Substitutions in a minibinder against YajC

The target is the preprotein translocase subunit YajC from Enterococcus faecalis.

Target sequence: MLLCIFICFVHKKSKKKERQDFLNNLQPGDAVVTIGGLHGVISEISSDKKKVTLDYEGAFFDFDQQSIRAKK

Starting minibinder: MSEEKLKKLLARIAFKMIEGIKENPEEYPEEDEENYPYSVTARTKDGSMRYDVPFIRNANFSEEEILEYLLKNLKPGQKIILGPKGWKIVQ

Co-folded model of the target and the binder:
């Protein structure tokens, strides 16, 4: 009622923070799913957390953190 | 692991990313073709081979077409863009 535009803005900020918290809490050993539905287990995470390495079919695949959609 | 097998896996992953982005376009806005938030690097565990795809968005390639491009054109250390205008190798 008071600030419909403000409430929508706060909701968008909260959702962005939840997404970033999810990405920041990823750890080696987590089972995840990527964009496109690839399922893998995290092998490494870079020190700045911007790169996530999955072990898939005997090779390493480095993804941007934004490519990780969810934990399984 | 052979170069061919690594490229087969990379092609599969790239195809899955292309299709996933198409299924959820509102989550992956297309603001700047030179800004590549959706990349994947394939590498062997012993570090002998590495292939980069720094842009995977809105391409209309089958998995088999992607593999053919990788086998024919992509050398270790090169980068390939798979985008709406097709593909190109970027040094």
């Amino acid at each position: 009622m008071l600030l419909c535009i403000f409430i929508c803005f706060v909701h968008k900020k909260s959702k962005k923070k939840e997404r970033q918290d999810f990405l920041n809490n990823l750890q080696p050993g987590d089972a995840v799913v990527t964009i496109g539905g690839l399922h893998g287990v995290i092998s490494e995470i870079s020190s700045d957390k911007k790169k996530v390495t999955l072990d898939y079919e005997g090779a390493f695949f480095d993804f941007d953190q934004q490519s990780i959609r969810a934990k399984k | 692991m052979s170069e061919e097998k690594l490229k087969k896996l990379l092609a599969r992953i790239a195809f899955k990313m292309i299709e996933g982005i198409k299924e959820n376009p509102e989550e992956y806005p297309e603001e700047d073709e030179e800004n590549y938030p959706y990349s994947v690097t394939a590498r062997t565990k012993d570090g002998s081979m590495r292939y980069d795809v720094p842009f995977i968005r809105n391409a209309n390639f089958s998995e088999e077409e992607i593999l053919e491009y990788l086998l024919k054109n992509l050398k270790p250390g090169q980068k390939i863009i798979l985008g709406p205008k097709g593909w190109k190798i970027v040094q």

All structures and effects described here come from computation, and none has been measured in an experiment.

The first candidate changes binder isoleucine 80 to leucine and is predicted to be neutral. Neither side chain, on the third strand, keeps in contact with the target. A hydrogen bond from binder Ser39 to target Lys51 disappears at no evident cost, and the starting design remains the current lead.

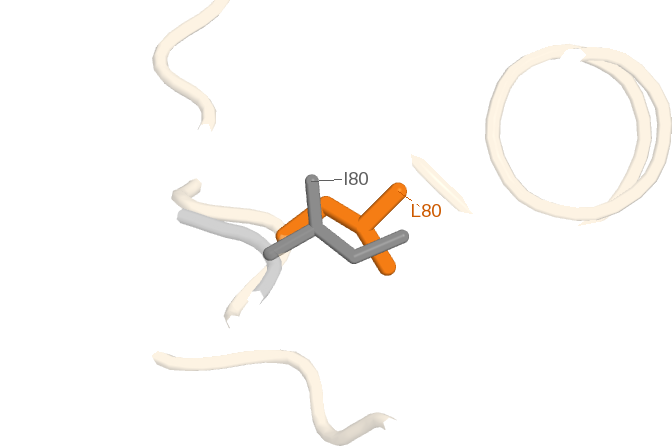
Isoleucine 80 to leucine, with the old side chain gray and the new one orange; target residues, blue in the close-ups, are too distant to appear here. Throughout, dashed lines are the polar contacts of just the one model drawn; the text follows the consensus of the predictions, so the two can differ.

Changing asparagine 73 to tyrosine is predicted to be beneficial, and this candidate becomes the current lead. The position lies in the binder's second helix, where neither residue engages the target steadily. An effect on the binder's own fold is possible, but the contacts do not explain the gain.

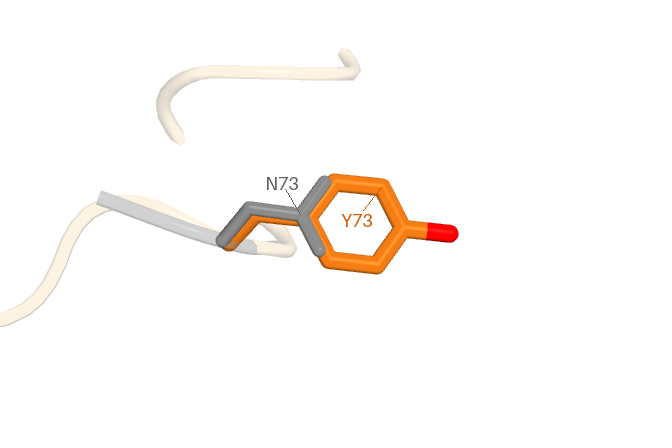
Asparagine 73 to tyrosine, with no target residue near enough to draw.

Glutamate 63 to methionine, in the same helix, is predicted to make no real difference and is not kept. Neither residue has a lasting contact with the target. New packing elsewhere, of binder Glu27 against target Arg69 and binder Tyr36 against target Gln66, brings no apparent advantage.

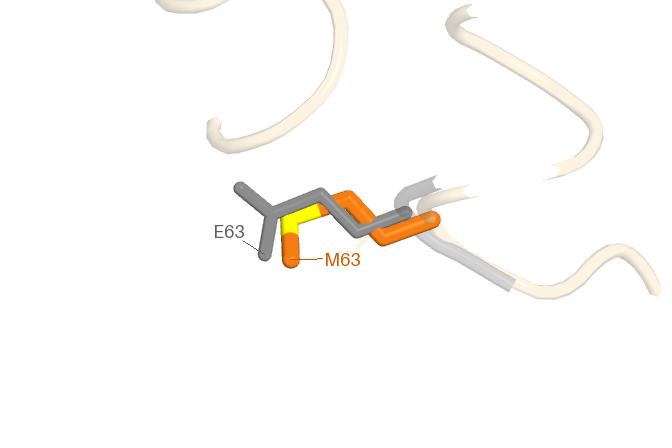
Glutamate 63 to methionine, with no target residue within range.

The next candidate combines isoleucine 21 to tyrosine, valine 40 to tyrosine and threonine 44 to tryptophan, and is predicted to be strongly deleterious. In the binder's first helix, Ile21 rests against target Ile35, a contact that tyrosine loses. On the first strand, Val40 touches target Phe61 and Phe63, whereas Tyr40 keeps only Phe63, and neighbouring binder Ser39 loses its hydrogen bonds to target Asp64. Loop position 44 only grazes target Phe60 in either form. The tyrosines may be too bulky for these hydrophobic sites, although no single substitution can be blamed.

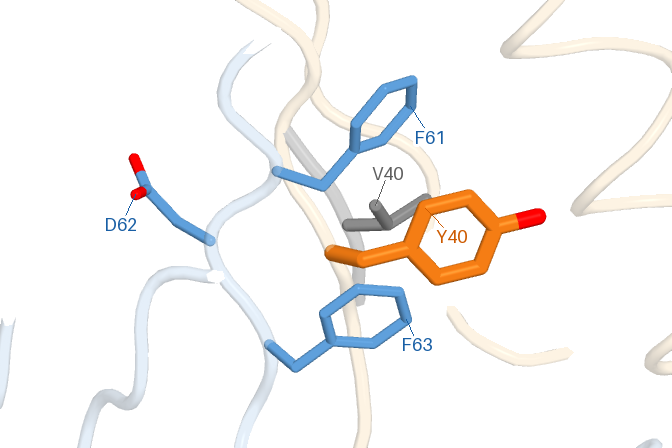
Valine 40 to tyrosine, beside target Phe61, Asp62 and Phe63.

Together, threonine 41 to methionine, arginine 43 to tryptophan and lysine 45 to histidine are predicted to be deleterious. Positions 41 and 43 keep the backbone hydrogen bonds that pair the binder's first strand with target Asp62 and Phe60. Arg43, however, also forms salt bridges with target Glu44 and Asp62 and a hydrogen bond with target Thr53, and tryptophan replaces these with a hydrogen bond to Asp62. In the following loop, histidine likewise reduces the salt bridge between Lys45 and target Asp55 to a hydrogen bond. The loss of positive charge opposite an acidic surface is a likely cause.

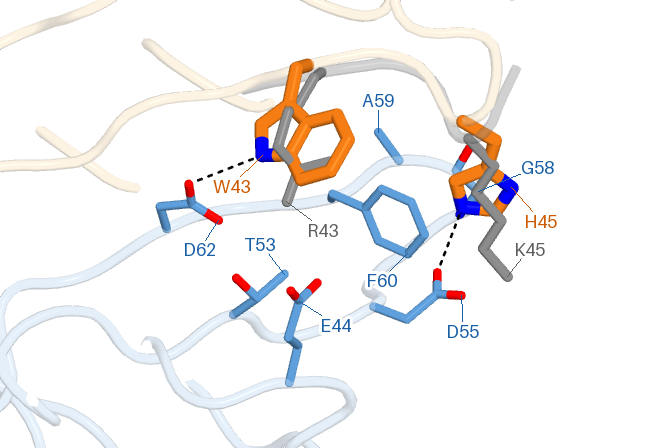
Arginine 43 to tryptophan and lysine 45 to histidine, with target residues including Glu44, Asp55, Phe60 and Asp62.

A candidate carrying leucine 9 to glutamate, methionine 17 to phenylalanine and tyrosine 36 to leucine is predicted to be deleterious. Leu9, in the first helix, lies against target Glu57 and Phe61. Glutamate keeps both contacts but puts a negative charge beside Glu57. Binder Phe17 reaches further than methionine, adding target Thr34, Ile35 and Ser67 to the contact with Phe63, while loop position 36 stays marginal. Charge repulsion may outweigh the added packing, or the rigid ring may itself fit poorly.

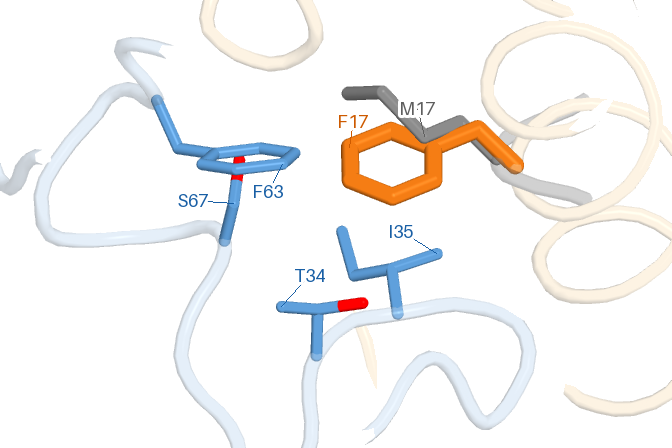
Methionine 17 to phenylalanine, among target Thr34, Ile35, Phe63 and Ser67.

Alanine 14 to valine, glutamate 23 to lysine and proline 25 to alanine are jointly predicted to be beneficial, and all three join Tyr73 in the current lead. They sit in the first helix and have no stable target contact before or after. Around them, binder Met17 gains target Ile35 and Ser67, and binder Tyr36 gains target Gln66. Binder Tyr28 and Val40 lose their packing with target Ile35 and Phe61, respectively, and the side chain of binder Ser39 loses its bond to target Asp64. Alanine generally suits a helix better than proline, so the helix may settle differently, but the contributions cannot be separated.

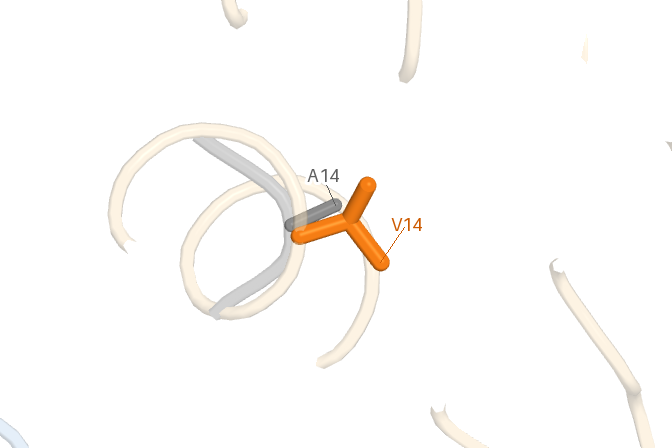
Alanine 14 to valine, with no target residue close enough to show.

On its own, alanine 42 to valine is predicted to be deleterious. Both residues pack against target Phe61 from the binder's first strand. Elsewhere, binder Tyr28 regains target Ile35 and binder Tyr36 leaves target Gln66. Since position 42 keeps the same partner, a reasonable inference is that the space beside the ring suits a methyl group better than a branched side chain.

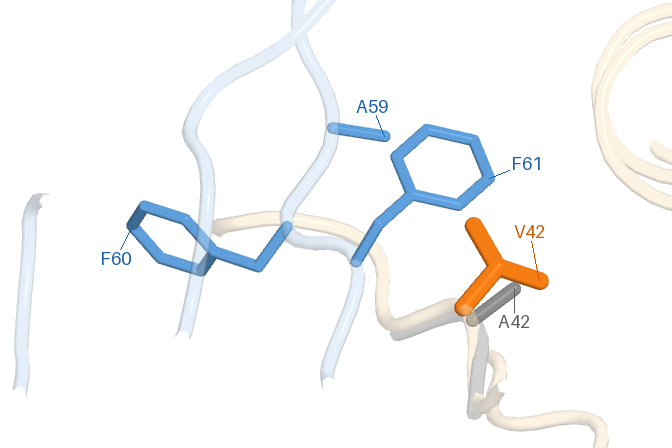
Alanine 42 to valine, next to target Ala59, Phe60 and Phe61.

The substitution of isoleucine 13 to arginine is predicted to be deleterious. From the first helix, Ile13 fits against a hydrophobic cluster of target Leu38, Tyr56, Phe61 and Phe63. Arginine retains the first three but loses Phe63 and forms no salt bridge. Its aliphatic stem can imitate some of the packing, but an unpaired charge is probably costly in these surroundings.

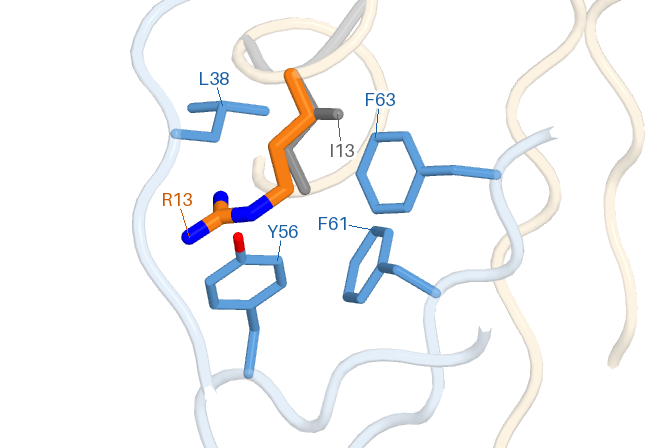
Isoleucine 13 to arginine, with target Leu38, Tyr56, Phe61 and Phe63.

For leucine 10 to tryptophan, isoleucine 21 to valine and arginine 43 to isoleucine, the predicted effect is strongly deleterious. Trp10, in the first helix, makes fuller contact with target Phe61, but the shorter Val21 scarcely reaches target Ile35. Ile43 preserves the backbone pairing and packing with target Phe60 while giving up the polar links to target Glu44, Thr53 and Asp62. The losses at positions 21 and 43 plausibly exceed anything the tryptophan offers.

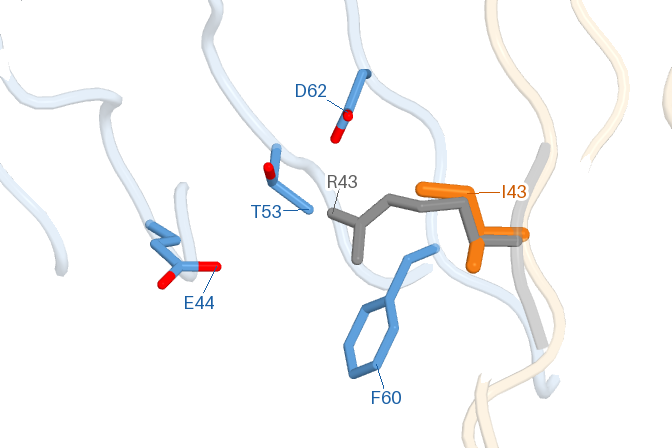
Arginine 43 to isoleucine, facing target Glu44, Thr53, Phe60 and Asp62.

Methionine 1 to phenylalanine, tyrosine 38 to phenylalanine and lysine 45 to phenylalanine make up a candidate that is predicted to be highly deleterious. At the binder's terminus, Phe1 keeps target Ala59 but loses Gly58. On the first strand, Phe38 meets target Gln66, where tyrosine only brushes target Asp64 and Ser67. Phe45 covers the same stretch of target as lysine, Gly58 to Phe60, but sets a nonpolar ring against target Asp55 in place of a salt bridge. That exchange is the most obvious chemical penalty, though it is not tested alone.

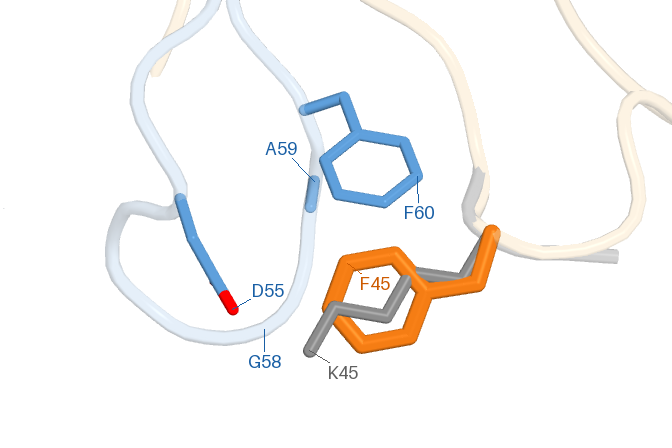
Lysine 45 to phenylalanine, near target Asp55, Gly58, Ala59 and Phe60.

The combination of tyrosine 36 to leucine, tyrosine 38 to threonine and arginine 43 to valine is predicted to be deleterious. Leu36 largely withdraws from target Gln66, while Thr38 adds hydrogen bonds to target Asp64. Val43 keeps only its backbone bond to target Phe60, losing the packing on that residue and the links to target Glu44, Thr53 and Asp62. The new hydrogen bonds apparently cannot make up the difference.

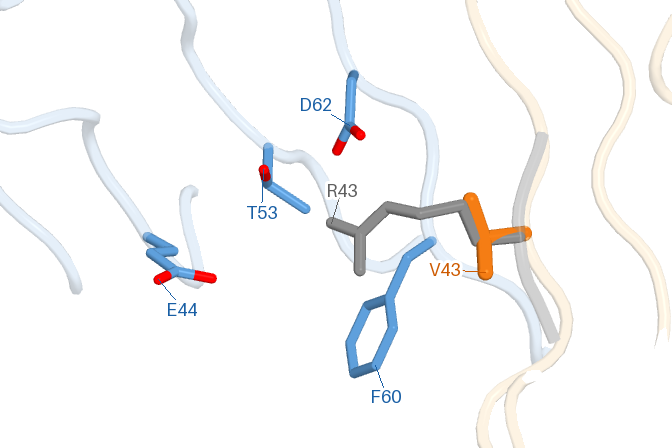
Arginine 43 to valine, opposite target Glu44, Thr53, Phe60 and Asp62.

A deleterious effect is predicted for the joint change of leucine 10 to asparagine, valine 40 to leucine and threonine 41 to asparagine. Locally, contacts increase: binder Asn10 and Leu40 both gain packing with target Phe61, and Asn41 adds a hydrogen bond to target Asp62. However, binder Ser39 and Arg43 lose their hydrogen bonds to target Lys51 and Thr53, respectively. The paired strands may be slightly displaced, but the contacts give no clear explanation.

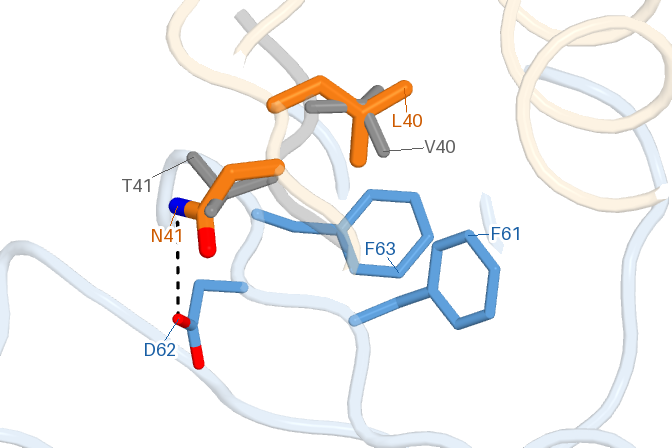
Threonine 41 to asparagine and valine 40 to leucine, along target Phe61, Asp62 and Phe63.

Lysine 5 to arginine, aspartate 32 to glutamate and leucine 70 to isoleucine are predicted to be neutral as a set, and the current lead stands. Arg5, early in the first helix, forms a salt bridge with target Glu57, which lysine hardly reaches. The other two positions make no regular contact with the target. The new bridge may be worth little because water competes well for charges at the rim of an interface.

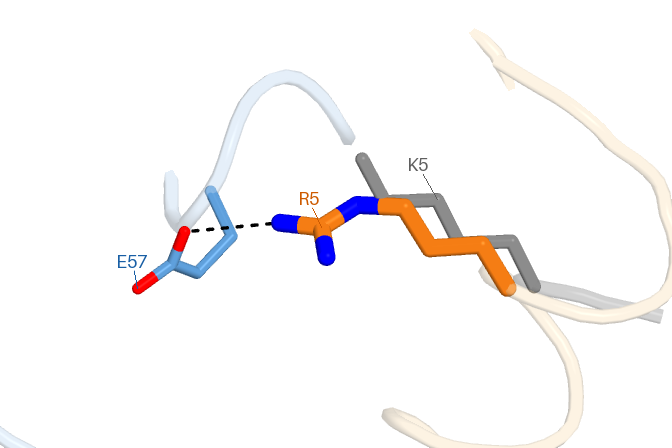
Lysine 5 to arginine, with target Glu57.

With methionine 1 to threonine, glutamate 31 to tyrosine and threonine 41 to leucine, the prediction is essentially unchanged, and none is carried forward. Thr1 gives up target Gly58 and Ala59, while Tyr31, in a loop, newly packs against target Gln66 and bonds to its backbone. These effects may cancel, or both may be small. Leu41 retains the packing and backbone bond with target Asp62, suggesting that the threonine hydroxyl is dispensable.

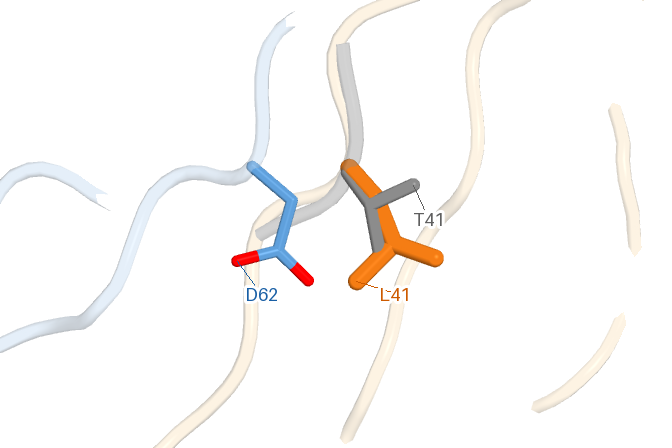
Threonine 41 to leucine, beside target Asp62.

Arginine 43 to lysine is predicted to be neutral, so the current lead keeps arginine. Lysine maintains the backbone bond and packing with target Phe60 and the salt bridge with target Asp62, but drops the links to target Glu44 and Thr53. Set beside the candidates with tryptophan, isoleucine or valine here, this result suggests that a long, positive side chain reaching Asp62 matters more than arginine's wider network.

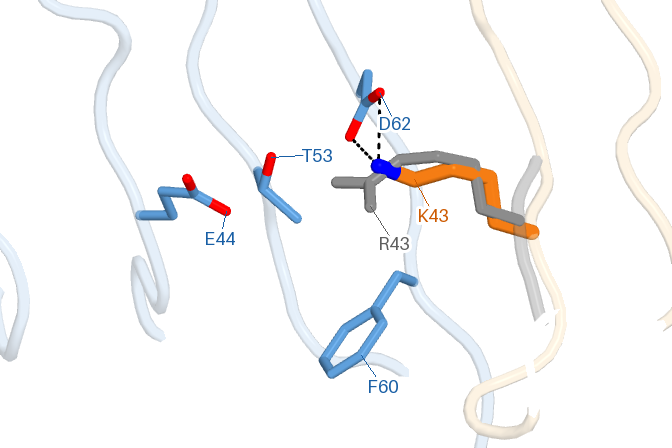
Arginine 43 to lysine, with target Glu44, Thr53, Phe60 and Asp62.

Changing lysine 16 to phenylalanine, serine 39 to aspartate and lysine 45 to glutamine is predicted to be deleterious. In the first helix, Phe16 loses most of the contact with target Gly36. Binder Asp39 gains a salt bridge with target Lys51 but brings its charge close to target Asp64. Gln45 bonds to target Asp55 and the backbone of Gly58, yet cannot form lysine's salt bridge. A poorer match of charges is a plausible reason for the outcome.

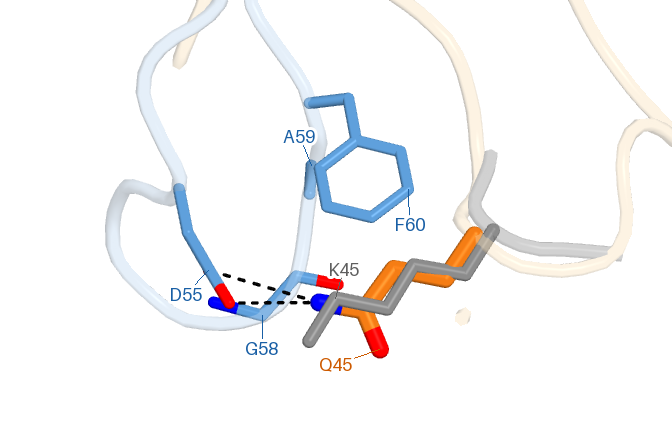
Lysine 45 to glutamine, near target Asp55, Gly58, Ala59 and Phe60.

Isoleucine 13 to valine, glutamate 31 to alanine and valine 40 to alanine are together predicted to be deleterious. Val13 still touches target Leu38, Tyr56, Phe61 and Phe63, Ala40 still touches target Phe63, and Ala31 only skims target Gln66. The hydrophobic partners are unchanged, so the smaller side chains at 13 and 40 may simply fill the space less completely.

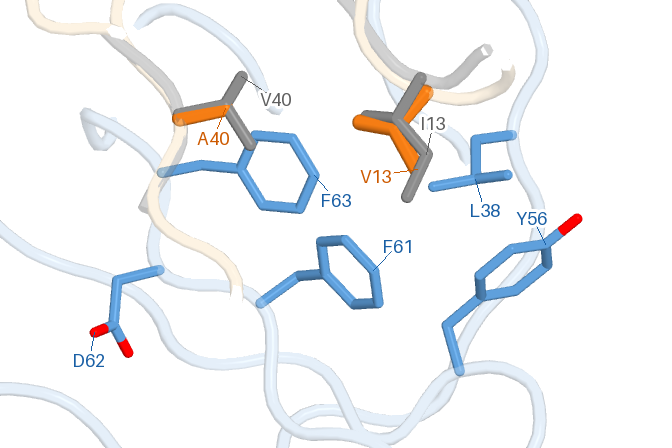
Isoleucine 13 to valine and valine 40 to alanine, with target Leu38, Tyr56, Phe61, Asp62 and Phe63.

The best design overall carries alanine 14 to valine, glutamate 23 to lysine, proline 25 to alanine and asparagine 73 to tyrosine. It is predicted to be far better than the starting design, and its interface is modelled with confidence.

Final sequence: MSEEKLKKLLARIVFKMIEGIKKNAEEYPEEDEENYPYSVTARTKDGSMRYDVPFIRNANFSEEEILEYLLKYLKPGQKIILGPKGWKIVQ

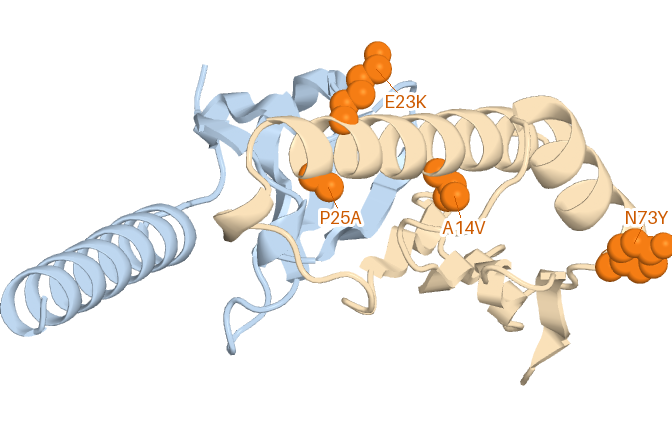
The final complex, with the target pale blue, the binder pale orange and the side chains that differ from the start as orange spheres.

Against YajC, the predictions favor a binder that pairs a strand with target Phe60 and Asp62, through the backbone of binder positions 43 and 41, and covers the adjoining hydrophobic patch with closely fitted side chains. Single substitutions support isoleucine over arginine at binder position 13, facing target Leu38, Tyr56, Phe61 and Phe63, and a small alanine at position 42. With less certainty, the combined substitutions favor valine at 40, leucine at 9 and isoleucine at 21, the last sharing target Ile35 with binder Met17.

The predictions also favor positive charge opposite the target's acidic residues: arginine or lysine at binder position 43 for target Asp62, and probably lysine at 45 for target Asp55. They disfavor removing those charges, placing a charge in the hydrophobic patch, enlarging or shrinking the side chains that fit it, and bringing carboxylates near target Glu57 or Asp64. Extra contacts at the rim offer little predicted benefit, whereas the gains here come from helical positions with no steady target contact, which makes such positions worth exploring while the interface residues are kept.